The target was a bacterial protein annotated as polyketide cyclase / dehydrase and lipid transport, possibly a single domain of it.

Target sequence: MSVISFKCTVQAPIENIWKTLMDEVEHPDAYNNGILGVSILERFHDGVLRSVKVPDADVREKVLYDYENKTVESKLVGHPSLVGVIRKVISPNIEDPQSHILESHIEWETIDDRVDGMIRRNMESFITKGLERVKERAEAIQA

Starting nanobody, numbered sequentially along the chain like the target: DVQLVESGGGLVQPGGSLRLSCAASESTISKKVFAWYRQGPGEQRELVAVIFPLNFALYADSVKGRFTISRDNAKNMVYLLMSNLRPEDTAVYYCNRVGGGPWGQGTQVTVSS

In silico complex, binder last:
């Protein structure tokens, strides 16, 4: 498995960060310009199955959220050659209790050095922009 | 293993376009991962674009927005459409199945002002 992680500090109550992550689940196109649209195909009590439109492709994901552990997991489903998961976690910032750590972990099944390098570079830009947008929106929410 | 033959290269002016073709000898390519690579003079071969099943595609930063990888499963063809070509795109271009066998001879693209 190949893994990359990115994190940021979010100056907001945990509930505002969670609300923003739930908004991102429903409207990922509002958090990344590379996403052209979204369709919620099925809803569960703890998640959704969604189709995310990007240039020339639809990406199907099973998203599960766990409020107790403050995690949101998006798993790529139904793809013949790619296996991948994005997991977001909110954790306390022990050094600043008024802020939290938002971390995104991306895992995929290793393919080869060159292709994995390309995946890493493309995912880095995609994920860091998404985290910045979540941070921006969560920090803008008034209590 | 898939045997691949590249074609479509040539001499083009900056700003021009070319479509490269990659013919596969196998009868089915729809579930396989293909990529275009290039090697400039004195340089190492670099990955330019990759196409996964269901048309998911990724690109090197240097070609995003200018190049498009695609496939025609009925014809067993993989393509690279290159637009707004620059002198630094000059290279021998190769296609291969990701995890595949030996490199083909490639097709030369020369962008000359």
């Amino acid at each position: 498995m190949s893994v990359i992680s990115f994190k940021c500090t979010v100056q907001a109550p945990i509930e505002n960060i969670w609300k923003t992550l739930m908004d991102e689940v429903e409207h990922p196109d509002a958090y990344n310009n590379g996403i052209l649209g979204v369709s919620i195909l099925e809803r569960f009590h703890d998640g959704v199955l969604r189709s995310v439109k990007v240039p020339d492709a639809d990406v199907r994901e099973k998203v599960l959220y766990d409020y107790e552990n403050k995690t949101v997991e998006s798993k790529l489903v139904g793809h013949p050659s790619l296996v991948g998961v994005i997991r977001k976690v909110i954790s306390p910032n022990i050094e600043d209790p008024q802020s939290h750590i938002l971390e995104s972990h991306i895992e995929w099944e290793t393919i080869d050095d060159r292709v994995d390098g390309m995946i890493r570079r493309n995912m880095e830009s995609f994920i860091t922009k998404g985290l910045e947008r979540v941070k921006e929106r969560a920090e803008a929410i008034q209590a | 293993d898939v045997q691949l033959v590249e074609s479509g290269g040539g001499l083009v002016q900056p700003g021009g376009s070319l479509r490269l073709s990659c013919a596969a000898s196998e009868s089915t390519i729809s579930k396989k991962v293909f990529a275009w690579y290039r090697q400039g003079p004195g340089e190492q071969r670099e990955l330019v674009a990759v196409i996964f099943p269901l048309n998911f595609a990724l690109y090197a930063d240097s070609v995003k927005g200018r190049f498009t990888i695609s496939r025609d499963n009925a014809k067993n063809m993989v393509y690279l459409l290159m637009s707004n070509l620059r002198p630094e795109d000059t290279a021998v271009y190769y296609c291969n199945r990701v995890g595949g066998g030996p490199w083909g001879q490639g097709t030369q693209v020369t962008v000359s002002s």

All structures and effects described here came from a structure prediction model, and real binding may differ.

## Trial 1: F52W/L54S/N55Y

The CDR2 substitutions F52W/L54S/N55Y made predicted affinity much lower. In the parent sequence, F52 packed against target L82 and I111, L54 lay against target H79 and P80, and N55 only grazed target D56 and A57. The variant could not be placed reliably on the target. Tryptophan may have crowded the first site, or serine left the second uncovered, but the effects could not be separated.

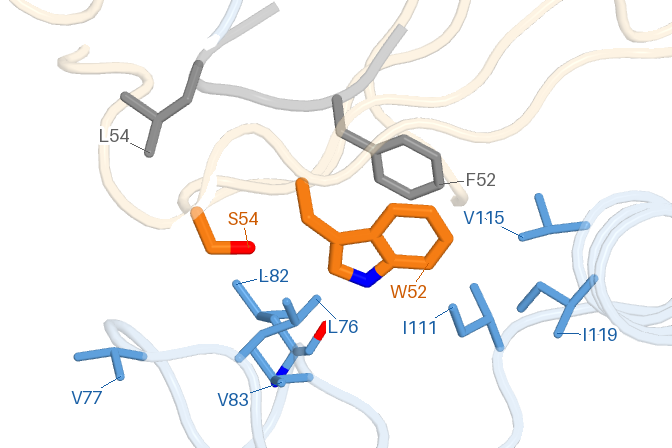
F52W and L54S near target L82, I111, V115 and I119, with old side chains in gray, new ones in orange and target residues in blue. In every panel, a dashed line is a polar contact in that particular model; the text goes by what most predictions agree on, which may be fewer bonds.

## Trial 2: L54F/G99I

L54F/G99I was computed to be unfavorable. Phenylalanine at 54 met the same target residues as leucine, H79 and P80, so the larger ring found no new partner. In CDR3, isoleucine lost the faint contact that G99 had made with target D112, an acidic residue poorly matched to a hydrocarbon side chain. The hydrogen bond from framework K64 to target N122 also disappeared.

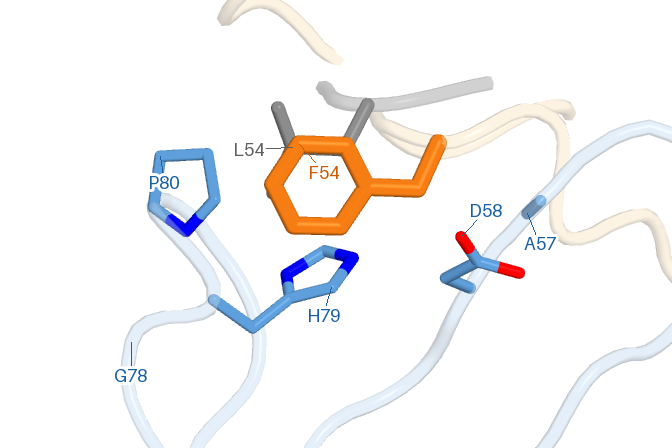
L54F beside target G78, H79 and P80.

## Trial 3: F56K/L58Q

With F56K/L58Q in CDR2, predicted affinity was far lower. F56 had rested on target L82, and L58 on the helical target residues M118, I119 and N122. The model found no dependable arrangement for the variant. Both substitutions brought polar groups to largely nonpolar surfaces, where they would probably have shed water without gaining compensating bonds.

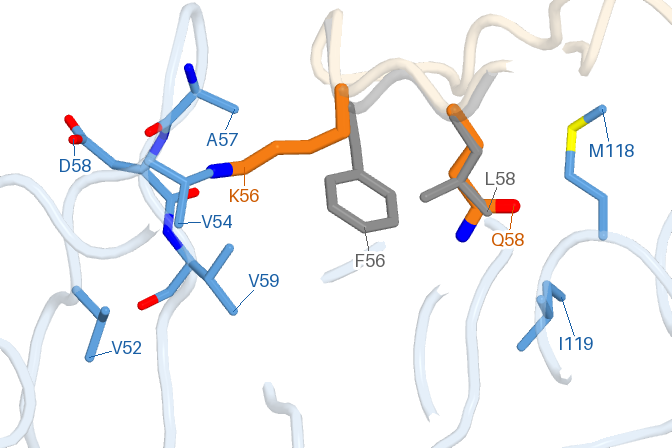
F56K and L58Q near target V59, M118 and I119, with the variant laid onto the parent's pose.

## Trial 4: F52L/G99D

Predicted affinity was lower for F52L/G99D. Where F52 had packed on target L82 and I111, leucine only brushed I111. Aspartate at 99 made no lasting contact and may have been repelled by target D112. Binder P53 lost its backbone hydrogen bond to target H79 and its packing on P80 and S81. New contacts, including a backbone hydrogen bond from binder K31 to target S81, apparently did not compensate.

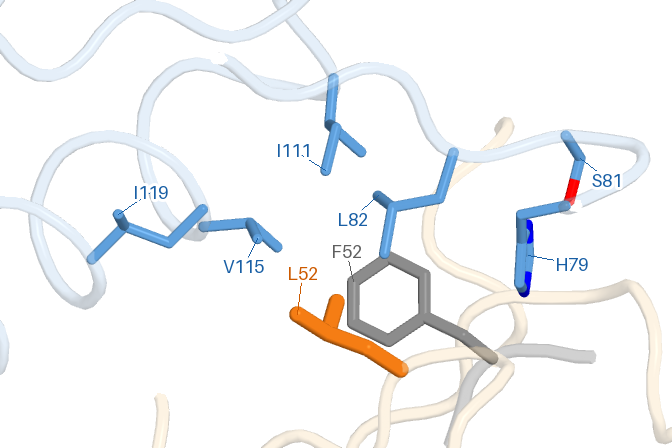
F52L among target H79, L82, I111 and V115.

## Trial 5: P53Y/Y59Q

The CDR2 pair P53Y/Y59Q was computed to be strongly unfavorable. P53 had fitted against the target loop at H79, P80 and S81 while hydrogen bonding to H79 through its backbone, and Y59 had made a backbone hydrogen bond to target N122. No convincing complex emerged. Other residues can supply backbone bonds, so the cause may instead have been a change in loop shape, which proline constrains.

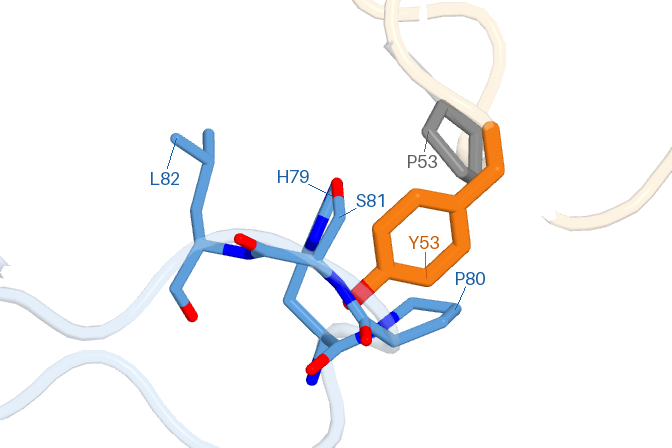
P53Y against target H79, P80, S81 and L82, with the variant superposed on the parent's pose.

## Trial 6: F52Y/Y59N

F52Y/Y59N also gave a much lower predicted affinity. The parent's packing of F52 on target L82 and I111, and its backbone bond from Y59 to target N122, gave way to an uncertain binding position. Tyrosine adds only a hydroxyl to phenylalanine, but that group could be costly to bury between aliphatic side chains. Asparagine at 59 could equally have contributed.

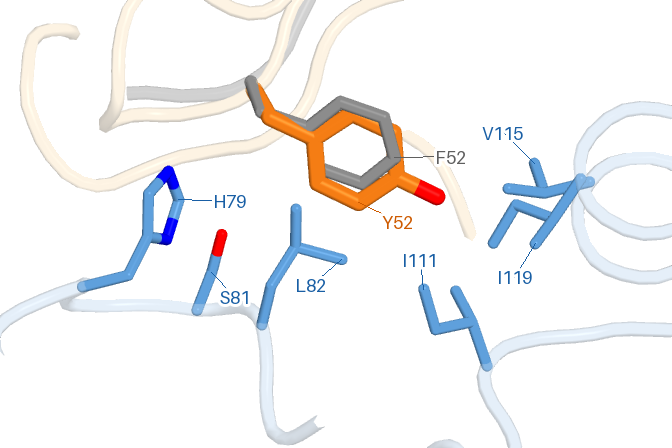
F52Y near target L82, I111, V115 and I119, with the variant placed in the parent's pose.

## Trial 7: Y59F/G99K

For Y59F/G99K, predicted affinity was higher. Phenylalanine at 59 kept the backbone hydrogen bond to target N122, which did not require the tyrosine hydroxyl. Whereas G99 had scarcely reached target D112, lysine packed against it and hydrogen bonded to the backbone of target I111. A long, positively charged side chain plausibly suited this acidic loop, although its effect was not isolated. This variant became the parent sequence.

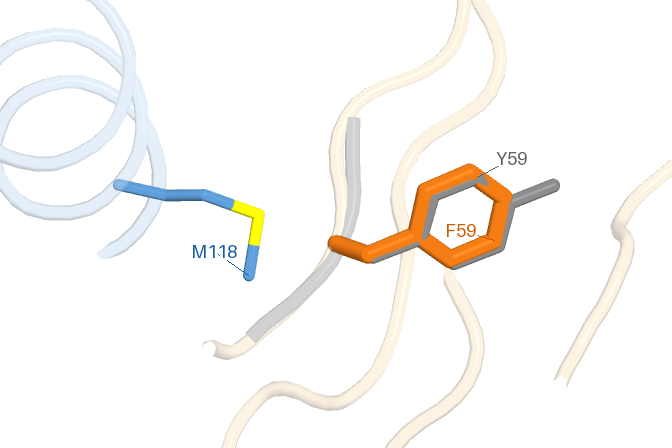
Y59F beside target M118.

## Trial 8: V33H/P53Y/L54G

The combination V33H/P53Y/L54G was computed to be unfavorable. In CDR1, histidine turned the marginal contact of V33 with target S81 into a hydrogen bond, and packed on S81 and L82. Tyrosine at 53 kept the backbone bond to target H79 but lost the packing on S81, while glycine gave up the packing of L54 on target H79 and P80. Binder F52 exchanged target I111 for I119, and binder F56 left target L82. The lost nonpolar packing may have outweighed the new bond.

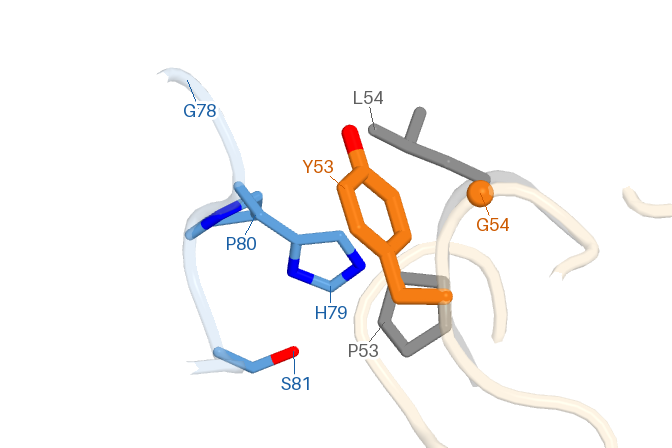
P53Y and L54G along target G78, H79, P80 and S81.

## Trial 9: P53Q/V98K

Predicted affinity was far lower with P53Q/V98K. The substitutions removed the proline fitted against target H79, P80 and S81, and the CDR3 valine that packed on target V115. The variant had no well-defined position on the target. Lysine at 98 may have suffered both from the nonpolar V115 and from the nearby positive charge of target R114.

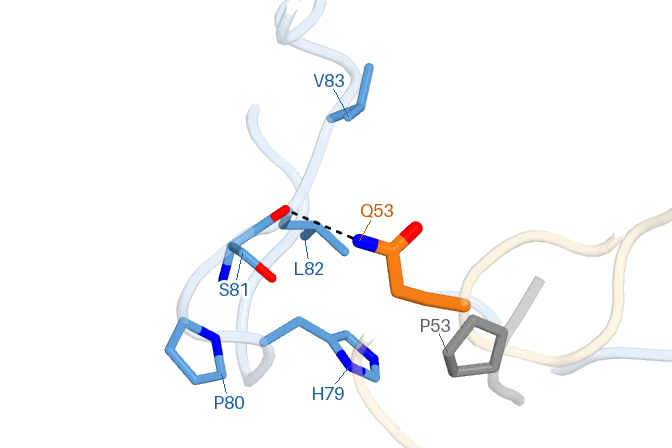
P53Q near target H79, P80, S81 and L82.

## Trial 10: V33T/G101S

V33T/G101S was computed to be favorable and was carried forward. Threonine at 33, like valine, made only glancing contact with target S81, and neither glycine nor serine at CDR3 position 101 engaged the target consistently. The contacts therefore did not explain the gain.

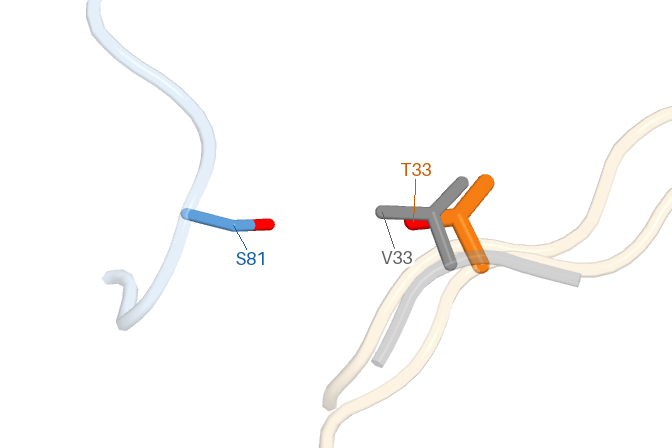
V33T next to target S81.

## Trial 11: F56E/F59H

The substitutions F56E/F59H led to a much lower predicted affinity. In the parent sequence as it now stood, F56 covered target A57, D58, V59, L76, H79 and L82. Glutamate retained only H79, to which it hydrogen bonded, and its charge was probably ill suited to a mostly nonpolar patch that also held an aspartate. Histidine at 59 lost the backbone bond to target N122, and binder P53 lost its bond to target H79. Binder T33 and N55 gained hydrogen bonds to target S81 and D56, respectively, without rescuing the design.

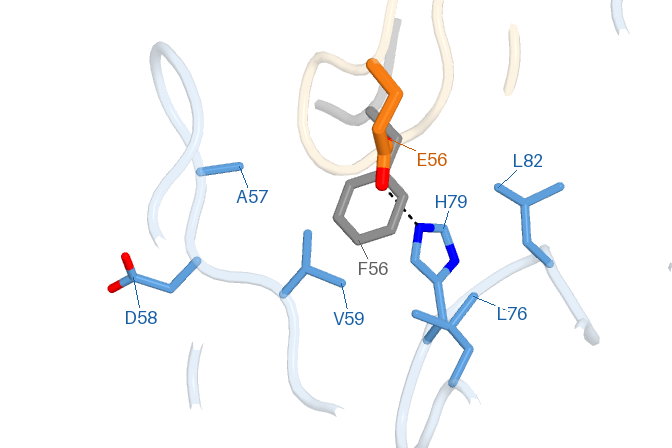
F56E among target A57, D58, V59, L76, H79 and L82.

## Trial 12: L54I/V98R

L54I/V98R was computed to be highly unfavorable. L54 had packed on target H79 and P80, and V98 on target V115, but the variant could not be positioned with confidence. As in trial 9, a long cationic side chain had replaced V98, suggesting that this site preferred a compact nonpolar one. The altered branching at 54 could also have mattered.

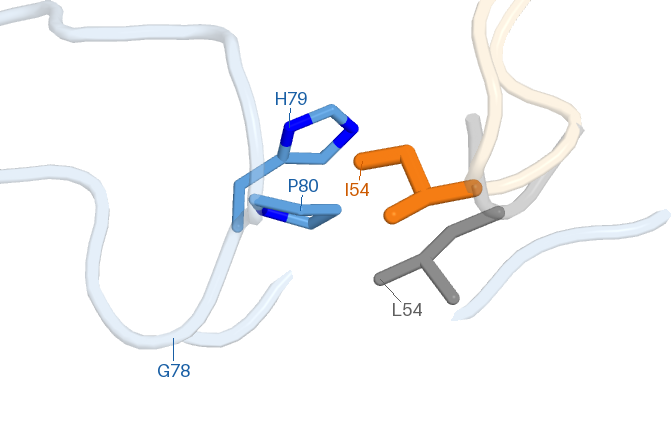
L54I beside target G78, H79 and P80, with the variant overlaid on the parent's pose.

## Trial 13: L58Y/F59G

With L58Y/F59G, predicted affinity was again far lower. Tyrosine at 58 kept target M118 and N122 but touched M123 in place of I119. Glycine at 59 lost the backbone hydrogen bond to target N122, as binder K64 lost its own bond to that residue. Framework R45 gained a backbone bond to target R114, while framework Y37 stopped packing on it. Together these changes suggested a shift along the target helix, perhaps because glycine loosened the binder backbone.

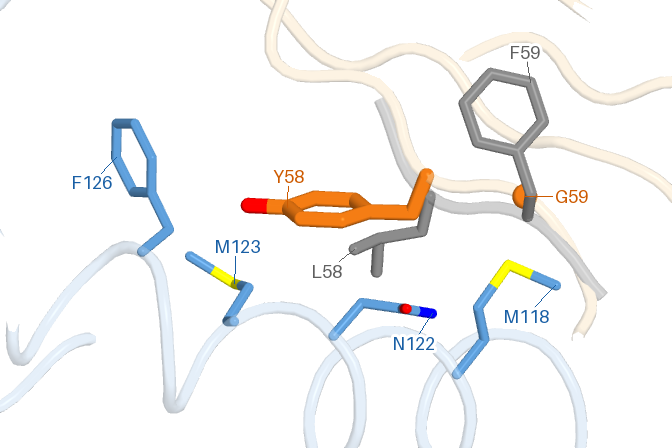
L58Y and F59G near target M118, N122, M123 and F126, with the parent laid onto the variant's pose.

## Trial 14: P53R/L58S/K99N

The triple substitution P53R/L58S/K99N was computed to be very unfavorable. It altered three packing sites at once: P53 on target H79 and P80, L58 on target M118, I119 and N122, and K99 on target I111. No reliable complex was obtained. Serine and asparagine were probably too short and polar to replace the lost surface, and arginine may have fitted poorly in the space of a proline.

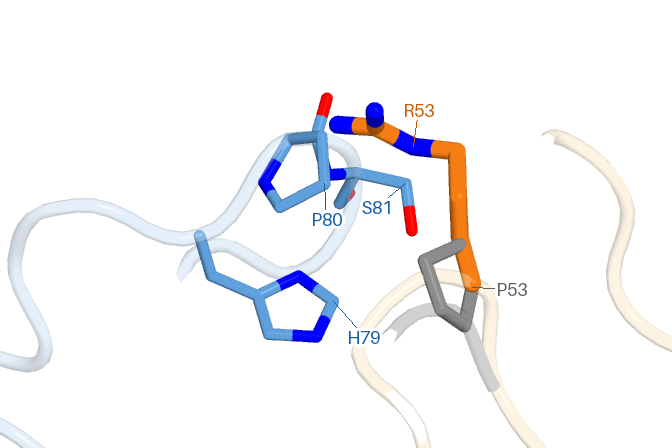
P53R near target H79, P80 and S81, with the variant set in the parent's pose.

## Trial 15: P53N/F59Y

Predicted affinity was much lower for P53N/F59Y. Asparagine at 53 made backbone hydrogen bonds to target S81 as well as H79, but no longer packed on H79. Binder L54 lost target P80, and binder F56 lost target A57 and D58. The restored Y59 kept the backbone bond to target N122. The losses thus clustered around position 53, suggesting that proline helped its neighbors to pack, although the reversion at 59 may have shared the cost.

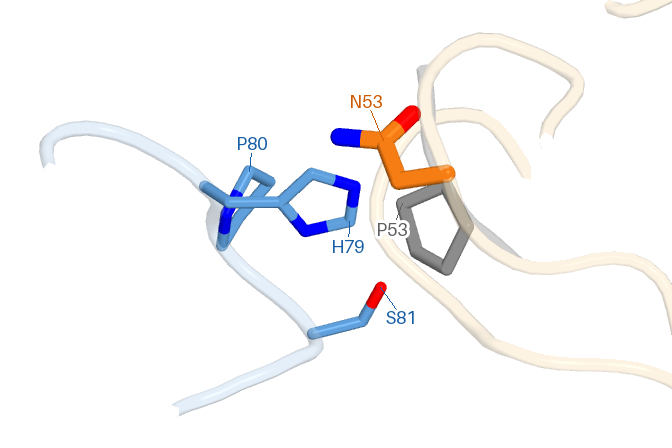
P53N against target H79, P80 and S81.

## Trial 16: F56L/L58F/F59L

F56L/L58F/F59L gave a higher predicted affinity and became the parent sequence. Leucine at 56 kept only target L82 from the broad patch that phenylalanine had covered. Phenylalanine at 58 packed on the same target residues as leucine, M118, I119 and N122, and leucine at 59 preserved the backbone bond to N122. Binder V50 and F52 lost contact with target M118 and V115, respectively. All three positions stayed hydrophobic and may have fitted more closely, but the shorter list of contacts did not itself account for the gain.

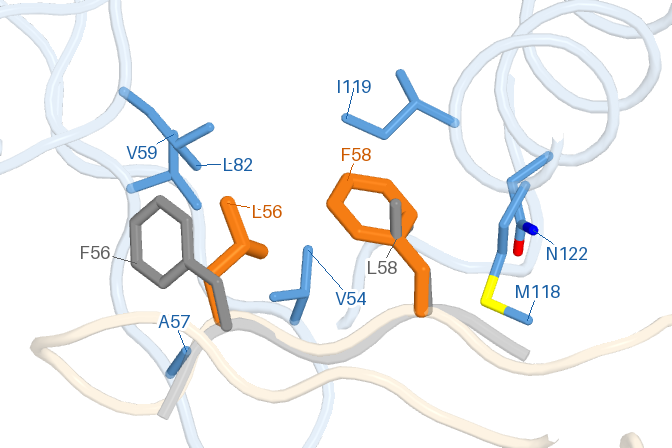
F56L and L58F near target V59, L82, M118, I119 and N122.

## Trial 17: L54Y/K99S

L54Y/K99S was computed to be strongly unfavorable. Tyrosine at 54 added target H79 to the contact leucine had made with P80, and binder K31, T33 and R45 gained contacts too. Serine at 99, however, lost the packing of lysine on target I111, and binder P53 came away from target S81. Serine was probably too short to reach its target loop, while a ring at 54 may have fitted poorly, as possibly in trial 2.

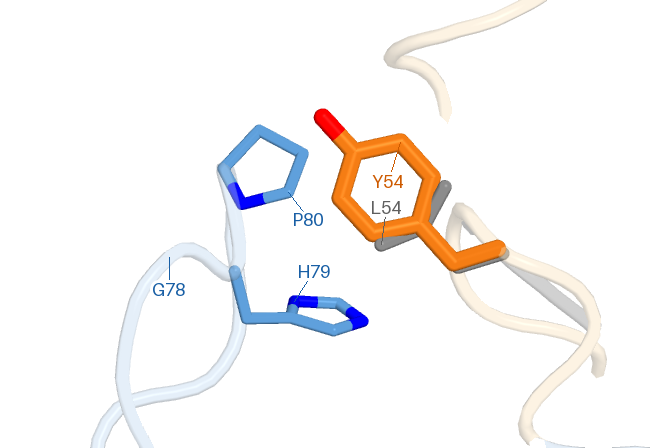
L54Y beside target G78, H79 and P80.

## Trial 18: F52L/L56M

For F52L/L56M, predicted affinity was far lower. Leucine at 52 kept target L82 and I111, methionine at 56 kept L82, and both added target H79. Binder V50, F58 and V98 also gained packing, whereas framework L47 lost target R114. These contacts did not explain so large a decline. Since F52L had also appeared in the unfavorable trial 4, the flat phenyl ring may have offered a fit that leucine could not.

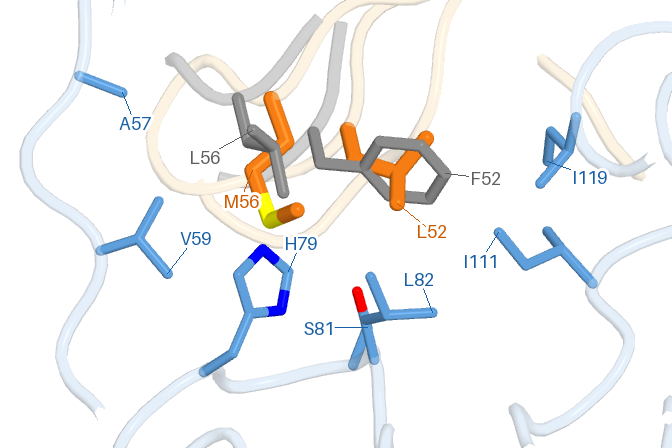
F52L and L56M among target V59, H79, L82, I111 and I119.

## The final design and the target's preferences

The best design overall was that of trial 16, which carried V33T/F56L/L58F/Y59L/G99K/G101S relative to the start. Its interface was modelled with confidence, and its predicted affinity was much higher than that of the starting nanobody.

Final sequence: DVQLVESGGGLVQPGGSLRLSCAASESTISKKTFAWYRQGPGEQRELVAVIFPLNLAFLADSVKGRFTISRDNAKNMVYLLMSNLRPEDTAVYYCNRVKGSPWGQGTQVTVSS

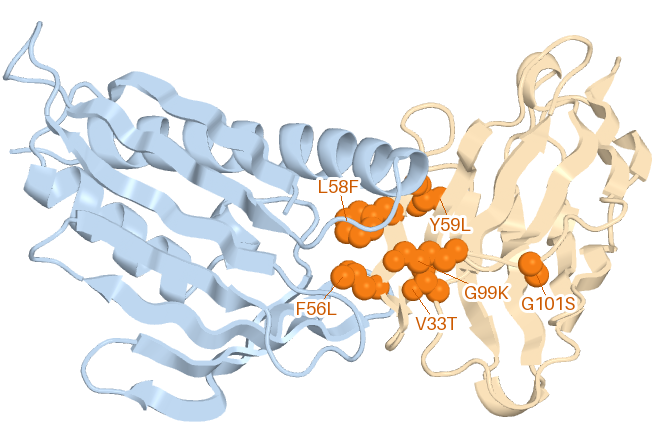
The final complex, with the target in pale blue, the binder in pale orange and side chains that differ from the start as orange spheres.

The predictions favored a largely hydrophobic CDR2 spanning the target's H79 to L82 loop and its helix around M118. On the loop side, they favored binder F52 against target L82 and I111, P53 against target H79, P80 and S81, L54 on target P80, and leucine or phenylalanine at 56 on target L82. On the helix, they favored phenylalanine or leucine at 58 over target M118, I119 and N122, supported by framework L47 on target R114, V115 and M118 and by a compact V98 on target V115.

The favored designs also kept hydrogen bonds from the backbone of binder P53 to target H79, and from binder K64 and the backbone at 59 to target N122. Tyrosine, phenylalanine and leucine at 59 all supported that backbone bond. At 99, the predictions favored lysine, which was long enough to reach target I111.

The variants that were computed to be unfavorable replaced F52, P53 or L54, put charge at 56 or 98, polar groups at 58, or glycine or polar residues other than tyrosine at 59, or shortened K99. Because substitutions were always made together, these preferences remained inferences. Overall, the predictions favored well-fitted nonpolar packing, and extra contacts or hydrogen bonds did not make up for disturbing it.